Engineer: The target is a nuclear transport factor 2 family protein from Alphaproteobacteria. Its site combines helices, strands and loops, with both nonpolar and charged side chains. Our binder is an antibody Fv.

Target: MSNTDPLPALTTLLRNSLGDLLDPADSFPEMCAEDVVFEAPYAPAGSNFLKGRTAVADYLPVVREHYDIQELVETALYRTTDPEVVILEFETRNSTGRKTGLPYDQRYINVIRVRNGKIVDYRDYWNPVVALSAVGGTDGMPDAVKGRTA

Starting design: VH: QVQLQQSGPRLVRPSQTLSLTCAISGDSVSKNGRLWSWIRQSPSRGLEWLGRTTLLFLWLDDYAVSVKSRITVNPDTSRNQFTLQLNSVTPEDTALYYCARRMSTPGRDGYAFDYWGQGTLVTVSS VL: QSALTQPASVSGSPGQSITISCTGTSSDIGKNDYVSWYQQHPDKAPKVLLYEVSKRPSGVSSRFSGSKSGNTASLTISGLQAEDQADYHCSSFVYGVPYVFGGGTKLTVL

The two are predicted to dock like this:
């Protein structure tokens, strides 16, 4: 049952924050158009893009394997002059790196384009040092950077 | 179809570094949702998961505690392969080494390793 | 890293049924249903036989079935055939925990 949605906190957040903009959906990939473009502009490795619903669906289980995200809490929602585009600020609560148990205190900004009840573009801004620190991946970085991500 | 082809030396001297390569066809080391893994097998320990790497907009690694201080699994996107590097080997590291893929989604094979390399028997001796 | 406990060997005659156990703890086998079984013939890589306790990949005979109770998973092979002679390994997947295998069971078909 719960294994069909690898990231329920995101599903809950987006249902609540976007409301009637979205068709009913049981997971983030289902909220996406088949040809969605997902971007992580500050990704430190690989392509910054996931193209298509299938690529998004492959991505989320990897997030679940590394991060225990218990809750995502909206901190701001901005309606833009383009009726298709909203900007959503949110942050983690009670969340950890799964293998380390270290805090995962991430703040997000997402720029989201919704068309005909589906997400067609999703730009996901997050701090990669925070993400690496939660999973123990900042070894070799300066001590000042390590302390700021904890 | 997905195939994993292993290469590397079969004899390594104690205290040296064991290095093995796994070349991928029919898939990409840089696609999300794949966990590119190394598993070894010996009569005394059976199958032993050693570690893996995966891409999540950042390369994320995980290693077995028993080898964590000595192991690195490195992707090579330009050659579509990944490598095992195990430092400071001893005769206890003599084993049949496999590379394998696991998907992060349950899919048709759950969280099982669905594709394996052919295996490389590595002997550590003087 | 803990190993899951399997019998070292089991045997049976053609046509019989046998069961191989895989015992862990509440932190692995007992934690969820991400338990898999692999079949390994001599000089071959392991091949997934069952996943999620009892599900069969395409091409795997219905003679192979699986179950779990508490901290013990079981593989049952019915209608034993000569080609079933192989090693059988169980495994457990838990998010955030290194992947663990059982010690393996050699099945001899008499």
């Amino acid at each position: 049952m719960s294994n069909t949605d690898p990231l329920p906190a995101l599903t809950t957040l987006l249902r609540n924050s976007l409301g009637d903009l979205l068709d009913p959906a049981d997971s983030f990939p289902e909220m996406c158009a088949e040809d969605v473009v997902f971007e992580a502009p500050y990704a430190p490795a690989g392509s910054n893009f996931l193209k298509g619903r299938t690529a998004v669906a492959d991505y989320l289980p990897v997030v679940r394997e590394h991060y225990d995200i218990q809750e995502l809490v909206e901190t701001a929602l901005y309606r833009t002059t383009d009726p298709e585009v909203v900007i959503l600020e949110f942050e983690t609560r009670n969340s950890t790196g799964r293998k380390t148990g270290l805090p995962y205190d991430q703040r997000y900004i997402n720029v989201i384009r919704v068309r005909n009840g589906k997400i067609v573009d999703y730009r996901d801004y997050w701090n990669p040092v925070v993400a690496l620190s939660a999973v123990g991946g900042t070894d070799g970085m300066p001590d000042a950077v390590k302390g700021r991500t904890a | 179809q997905v195939q994993l082809q292993q290469s590397g030396p079969r004899l390594v001297r104690p205290s040296q570094t064991l290095s093995l390569t796994c070349a991928i066809s029919g898939d990409s080391v840089s696609k999300n949702g794949r966990l590119w893994s190394w598993i070894r097998q010996s009569p005394s320990r059976g199958l032993e998961w050693l570690g893996r790497t995966t891409l999540l907009f950042l390369w994320l690694d995980d290693y077995a505690v028993s080898v964590k201080s000595r192991i690195t699994v490195n992707p090579d996107t330009s050659r579509n392969q990944f490598t095992l590097q195990l430092n400071s080997v001893t005769p206890e590291d003599t084993a049949l080494y496999y590379c394998a893929r696991r998907m992060s989604t349950p899919g048709r094979d759950g969280y099982a390793f669905d594709y394996w390399g052919q295996g490389t028997l590595v002997t550590v001796s003087s | 890293q803990s190993a899951l406990t399997q019998p070292a060997s089991v045997s049976g005659s053609p046509g019989q049924s046998i069961t191989i156990s895989c015992t862990g703890t509440s932190s692995d086998i007992g934690k969820n249903d991400y338990v898999s079984w692999y079949q390994q013939h001599p000089d071959k890589a392991p091949k997934v036989l069952l996943y999620e306790v009892s599900k069969r990949p395409s091409g795997v005979s219905s003679r192979f079935s699986g179950s779990k109770s508490g901290n013990t998973a079981s593989l049952t092979i019915s209608g034993l055939q000569a080609e079933d002679q192989a090693d059988y390994h169980c495994s457990s997947f838990v998010y955030g925990v290194p992947y663990v295998f059982g010690g393996g069971t050699k099945l001899t078909v008499l």

Analyst: All structures and binding outcomes here are computed predictions, with nothing measured in an assay. H: and L: mark the binder's heavy and light chains, each numbered sequentially; target residues have no prefix.

Engineer: H:Leu55 in CDR-H2 rests against Ala45. Is the H:Leu55 to Asn candidate predicted to be the better binder?

Analyst: No, predicted far worse, so we keep the starting design. No reliable binding pose emerges. A polar amide may be a poor partner for alanine's methyl group.

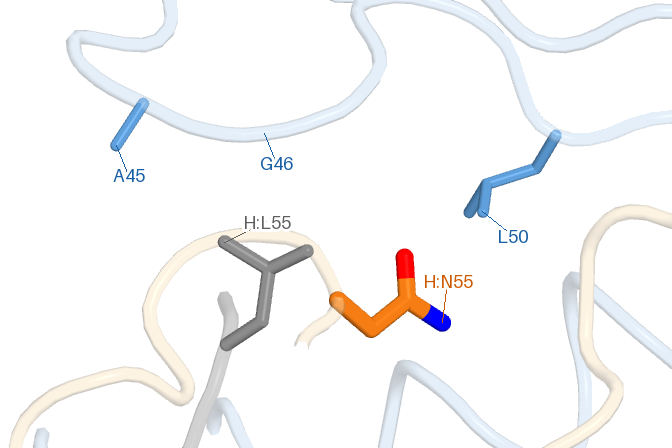
H:Leu55 to Asn, with the old side chain gray, the new one orange, and target residues Ala45, Gly46 and Leu50 blue. The close-ups each come from a single predicted structure, whose polar contacts are dashed; the text follows the consensus of the predictions, so the two can differ.

Engineer: H:Asp61 in CDR-H2 has no consistent target contact, and H:Tyr111 in CDR-H3 grazes Glu65. Could you say whether H:Asp61 to Thr with H:Tyr111 to Phe is favorable for binding?

Analyst: Yes, predicted favorable, and this becomes the best design so far. Both positions keep their contact patterns, while framework residue H:Asp62 now nestles against its salt-bridge partner, Lys99. Shedding a charge and a hydroxyl may help the loops settle, but neither substitution can be credited alone.

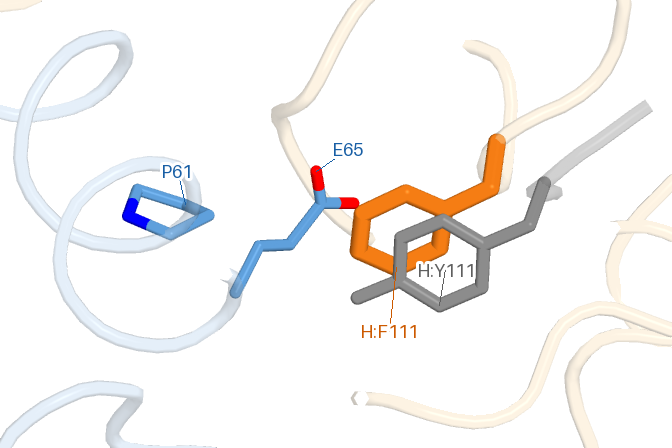
H:Tyr111 to Phe, with target residues Pro61 and Glu65.

Engineer: H:Phe57 in CDR-H2 sits among Phe38, Ala40, Ala43, Ser47, Asn48, Leu50, Tyr59 and Trp126, and shares a backbone hydrogen bond with Ala45. True or false: H:Phe57 to Leu would boost predicted affinity.

Analyst: False; predicted affinity goes down, so phenylalanine stays. Leucine loses Ala43, Ser47, Trp126 and the hydrogen bond. It is probably too small to fill this largely nonpolar pocket.

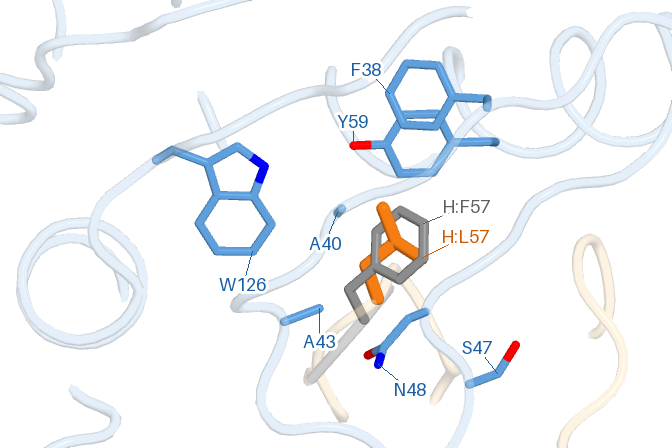
H:Phe57 to Leu, among target residues including Phe38, Tyr59 and Trp126.

Engineer: H:Arg102 in CDR-H3 forms a salt bridge with Glu65. True or false: H:Arg102 to Tyr weakens predicted binding.

Analyst: True, it is predicted to become far weaker, and arginine is retained. The candidate cannot be placed on the target with confidence, plausibly because neutral tyrosine cannot replace the charge pairing.

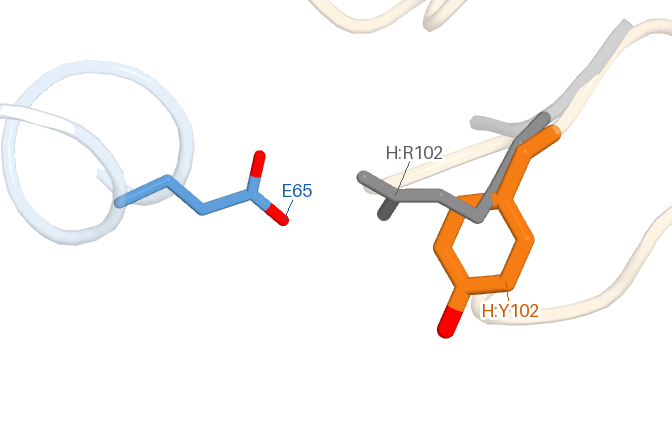
H:Arg102 to Tyr, overlaid on the earlier design's pose, with target residue Glu65.

Engineer: H:Thr54 in CDR-H2 brushes Val62 and His66, while L:Gly96 in CDR-L3 skims Arg98 and Lys99. Would you estimate that H:Thr54 to Val with L:Gly96 to Tyr strengthens, weakens or preserves binding?

Analyst: Weakens it greatly, by this estimate, so neither is kept. Valine makes the same faint contacts, and tyrosine leans on Arg98. Despite gains elsewhere, L:Tyr95 leaves Arg64, and hydrogen bonds from H:Asn32 to the Ala55 backbone and H:Ser104 to the Asp58 backbone disappear. Either the lost hydroxyl or the added bulk could be responsible.

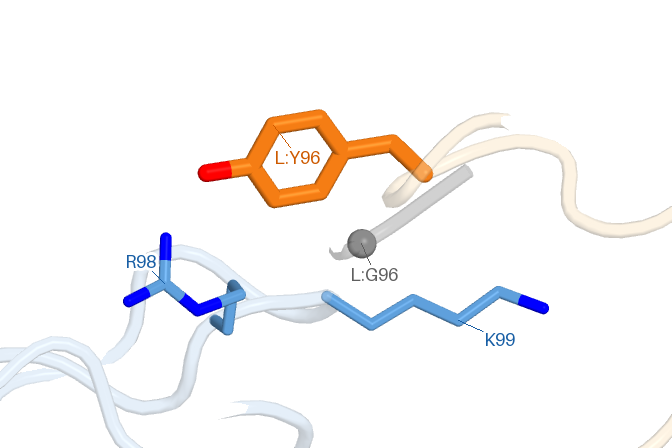
L:Gly96 to Tyr, with target residues Arg98 and Lys99.

Engineer: H:Trp59 in CDR-H2 only just reaches Ala45. Is H:Trp59 to Tyr predicted to give a better binder?

Analyst: No, predicted much worse, so tryptophan remains. Tyrosine sits against Ala45, but the binder shifts. Some contacts form, while H:Leu56 loses Val63 and H:Asp62 loses its packing against Lys99. The larger ring may brace the loop.

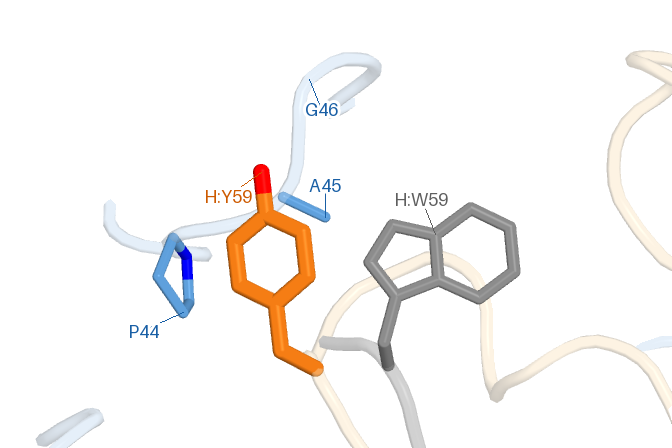
H:Trp59 to Tyr, with target residues Pro44, Ala45 and Gly46.

Engineer: H:Leu60 in CDR-H2 lies against His66. Is H:Leu60 to His a favorable substitution?

Analyst: No, predicted unfavorable, and it is dropped. Histidine keeps His66 and adds Tyr67 and Val135, while H:Asn32 loses its bond to Ala55. Partly burying a polar ring may cost more than the added contacts repay.

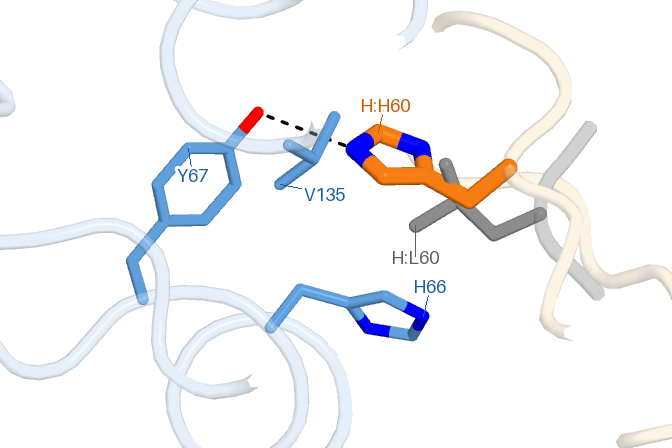
H:Leu60 to His, with target residues His66, Tyr67 and Val135.

Engineer: H:Gly33 in CDR-H1 lightly touches Asp58 and Val62, and H:Ser104 in CDR-H3 hydrogen-bonds to the Asp58 backbone. True or false: H:Gly33 to His with H:Ser104 to Met would raise computed affinity.

Analyst: False; computed affinity falls, so both are set aside. Histidine meets Asp58, but methionine finds no lasting partner, and the bond from H:Asn32 to Ala55 goes. Losing serine's hydrogen bond or glycine's flexibility could explain it.

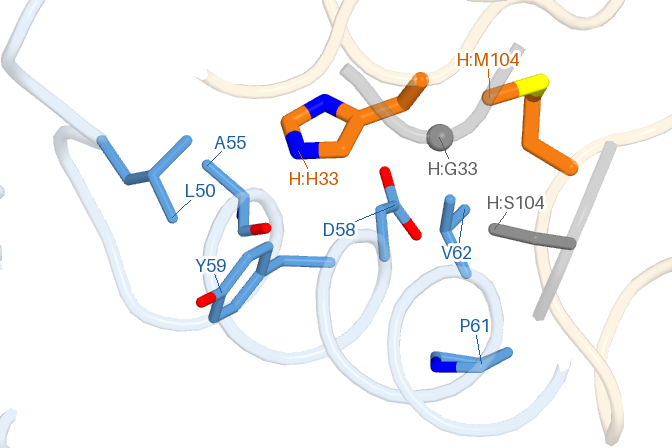
H:Gly33 to His and H:Ser104 to Met, with target residues including Asp58, Pro61 and Val62.

Engineer: H:Gly33 again grazes Asp58 and Val62, and L:Tyr34 in CDR-L1 brushes Met1. True or false: H:Gly33 to Glu with L:Tyr34 to Arg makes a weaker predicted binder.

Analyst: True, much weaker in the prediction, and neither carries forward. There is no dependable pose to interpret. Glutamate might repel Asp58, though the light-chain substitution could also be to blame.

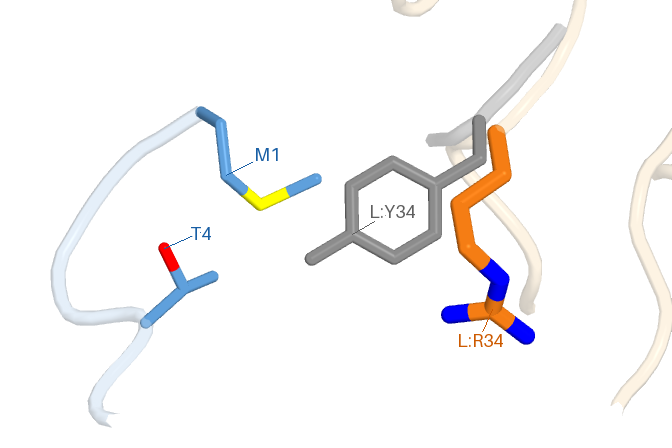
L:Tyr34 to Arg, overlaid on the earlier design's pose, with target residues Met1 and Thr4.

Engineer: H:Arg52 in CDR-H2 makes a salt bridge with Glu65 and a hydrogen bond to His66, while H:Phe111 skims Glu65. Does H:Arg52 to Phe with H:Phe111 to Asn strengthen, weaken or preserve binding?

Analyst: Roughly preserves it, by this estimate, so the best design so far stands. H:Phe52 rests on His66, and H:Asn111 has no stable contact. H:Gly33 gains a backbone hydrogen bond with Asp58, H:Phe57 trades Phe38 for Pro44 and Tyr67, and H:Asn32 loses Leu50 and Ala55. The gains and losses may cancel.

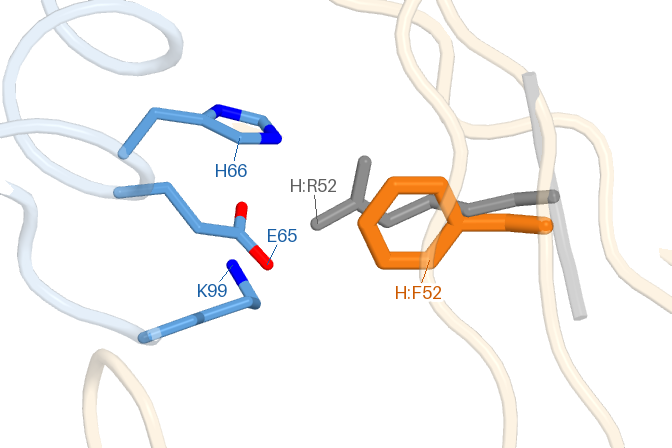
H:Arg52 to Phe, with target residues Glu65, His66 and Lys99.

Engineer: H:Thr54 has those light contacts with Val62 and His66. Is the H:Thr54 to Lys candidate predicted to bind better?

Analyst: No, predicted far worse, so threonine stays. No trustworthy pose results. A long, charged side chain may not fit so close to the target's helix.

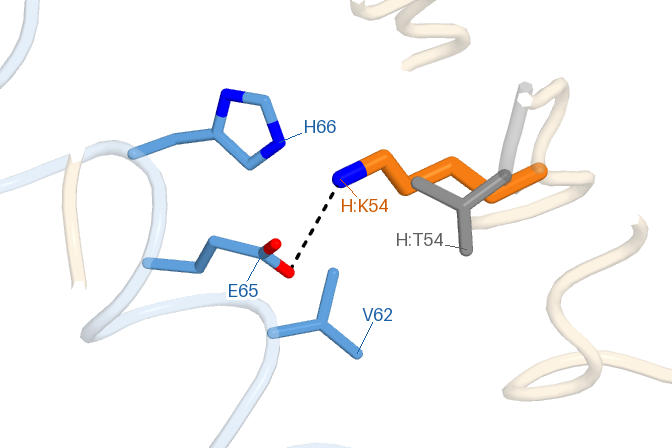
H:Thr54 to Lys, with target residues Val62, Glu65 and His66.

Engineer: L:Gly96 is just within reach of Arg98 and Lys99. Would you call L:Gly96 to Asp favorable?

Analyst: Predicted neutral, neither favorable nor harmful, so it is not adopted. Aspartate only grazes those positive residues, forming no salt bridge. The binder repositions, gaining contact between H:Leu60 and Val135 but losing that between H:Leu56 and Val63, among other exchanges. Water may screen much of the charge attraction.

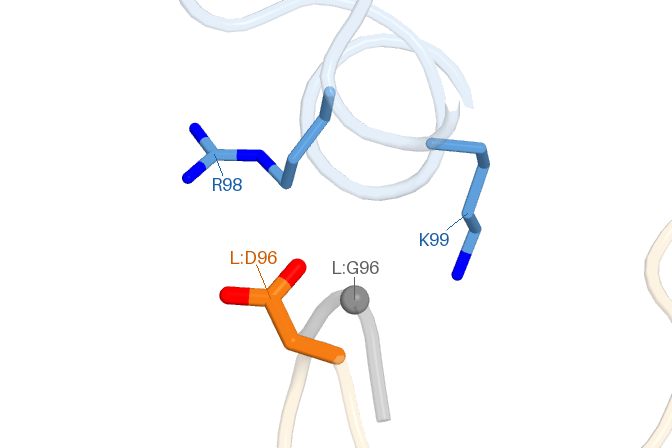
L:Gly96 to Asp, with target residues Arg98 and Lys99.

Engineer: Back to H:Leu60, against His66. True or false: H:Leu60 to Ile would boost expected affinity.

Analyst: True, expected affinity goes up, making this the best design so far. Isoleucine holds His66 and reaches Val135. H:Asp62 gains a hydrogen bond to His66, though H:Asn32 loses its bond to Ala55. Since histidine also reaches Val135, the benefit probably lies in doing so with a nonpolar side chain of suitable shape.

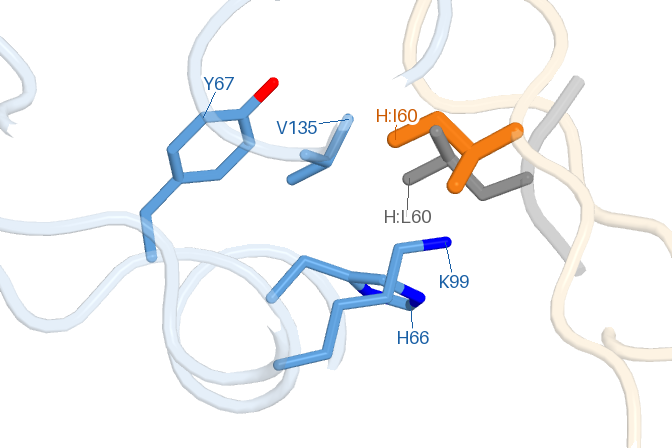
H:Leu60 to Ile, with target residues His66, Tyr67, Lys99 and Val135.

Engineer: In that design, H:Arg52 still pairs with Glu65 and hydrogen-bonds to His66. True or false: H:Arg52 to Glu weakens modelled binding.

Analyst: False, modelled binding becomes stronger, and this is now the best design so far. Glutamate gives up both interactions and sits near the like-charged Glu65, so its own contacts do not explain the result. Elsewhere, H:Asn32 settles against Tyr59, H:Thr54 against Val62 and H:Met103 against Asp58. Perhaps the shorter side chain lets the loops sit closer.

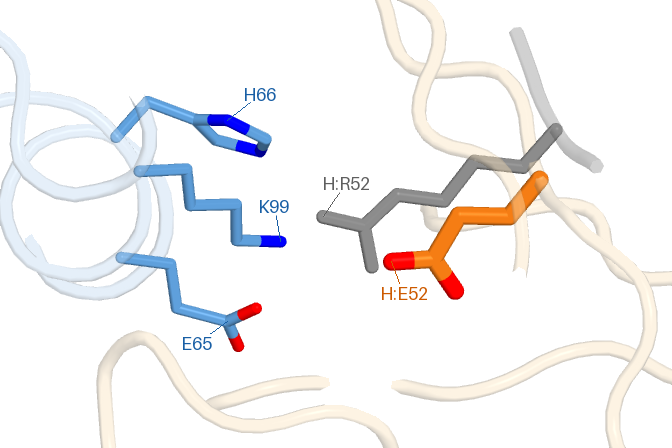
H:Arg52 to Glu, with target residues Glu65, His66 and Lys99.

Engineer: L:Gly96 still skims Arg98 and Lys99. What is your estimate for L:Gly96 to Glu: does it strengthen, weaken or preserve binding?

Analyst: Preserves it, more or less, by this prediction, so glycine stays. Glutamate lies against Arg98 without a salt bridge. H:Ser104 gains a hydrogen bond to the Pro61 backbone, but H:Arg102 approaches the like-charged Lys99, H:Leu35 loses Val62 and H:Pro106 loses Pro61. These changes plausibly offset one another.

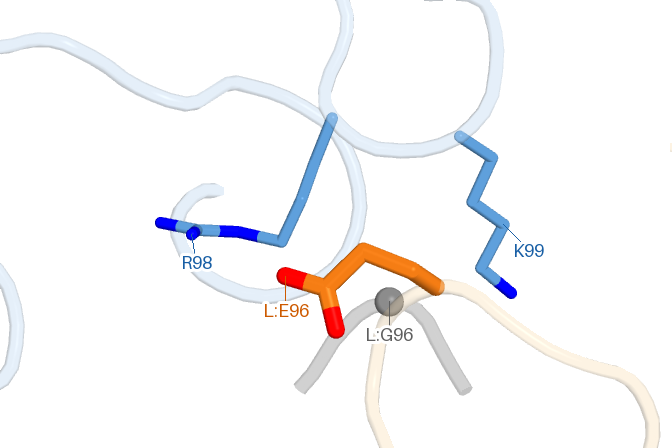
L:Gly96 to Glu, with target residues Arg98 and Lys99.

Engineer: Which design is best overall?

Analyst: The one combining H:Arg52 to Glu, H:Leu60 to Ile, H:Asp61 to Thr and H:Tyr111 to Phe. It is predicted to bind far better than the start, with a confidently modelled interface.

Final design: VH: QVQLQQSGPRLVRPSQTLSLTCAISGDSVSKNGRLWSWIRQSPSRGLEWLGETTLLFLWITDYAVSVKSRITVNPDTSRNQFTLQLNSVTPEDTALYYCARRMSTPGRDGFAFDYWGQGTLVTVSS VL: QSALTQPASVSGSPGQSITISCTGTSSDIGKNDYVSWYQQHPDKAPKVLLYEVSKRPSGVSSRFSGSKSGNTASLTISGLQAEDQADYHCSSFVYGVPYVFGGGTKLTVL

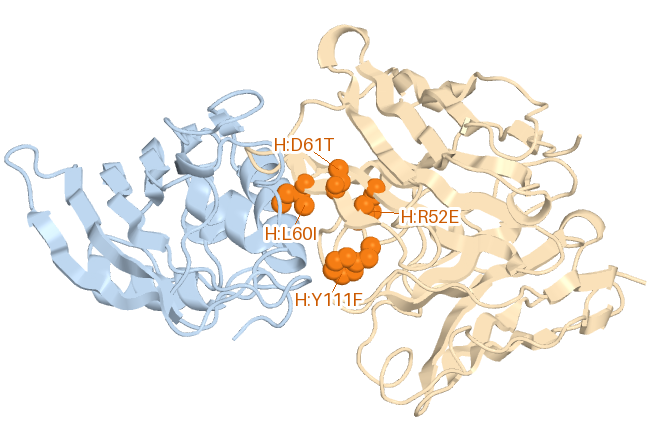
The final complex, with the target pale blue, the binder pale orange and side chains that differ from the start as orange spheres.

Engineer: What does this target want from a binder?

Analyst: The predictions favor a largely nonpolar CDR-H2. Aromatic H:Phe57 fills the pocket lined by Phe38, Tyr59 and Trp126. Around it, H:Leu55 and bulky H:Trp59 cover Ala45, H:Leu56 lies along the helix bearing Val62, H:Leu58 meets Pro44, Trp126 and Leu132, and H:Ile60 spans His66 and Val135.

Salt bridges surround that core in the model: H:Arg102 with Glu65, H:Asp62 with Lys99, and H:Arg34 and H:Arg108 with Asp58. The rings of L:Phe93 and L:Tyr95 also meet Glu65. Charge matching alone is an unreliable guide, though, since glutamate outperforms arginine at H:52 and acids at L:96 bring no clear gain.

The predictions argue against polar replacements at H:55 and H:60, smaller side chains at H:57 and H:59, lysine in place of compact H:Thr54, and giving up the positive charge at H:102.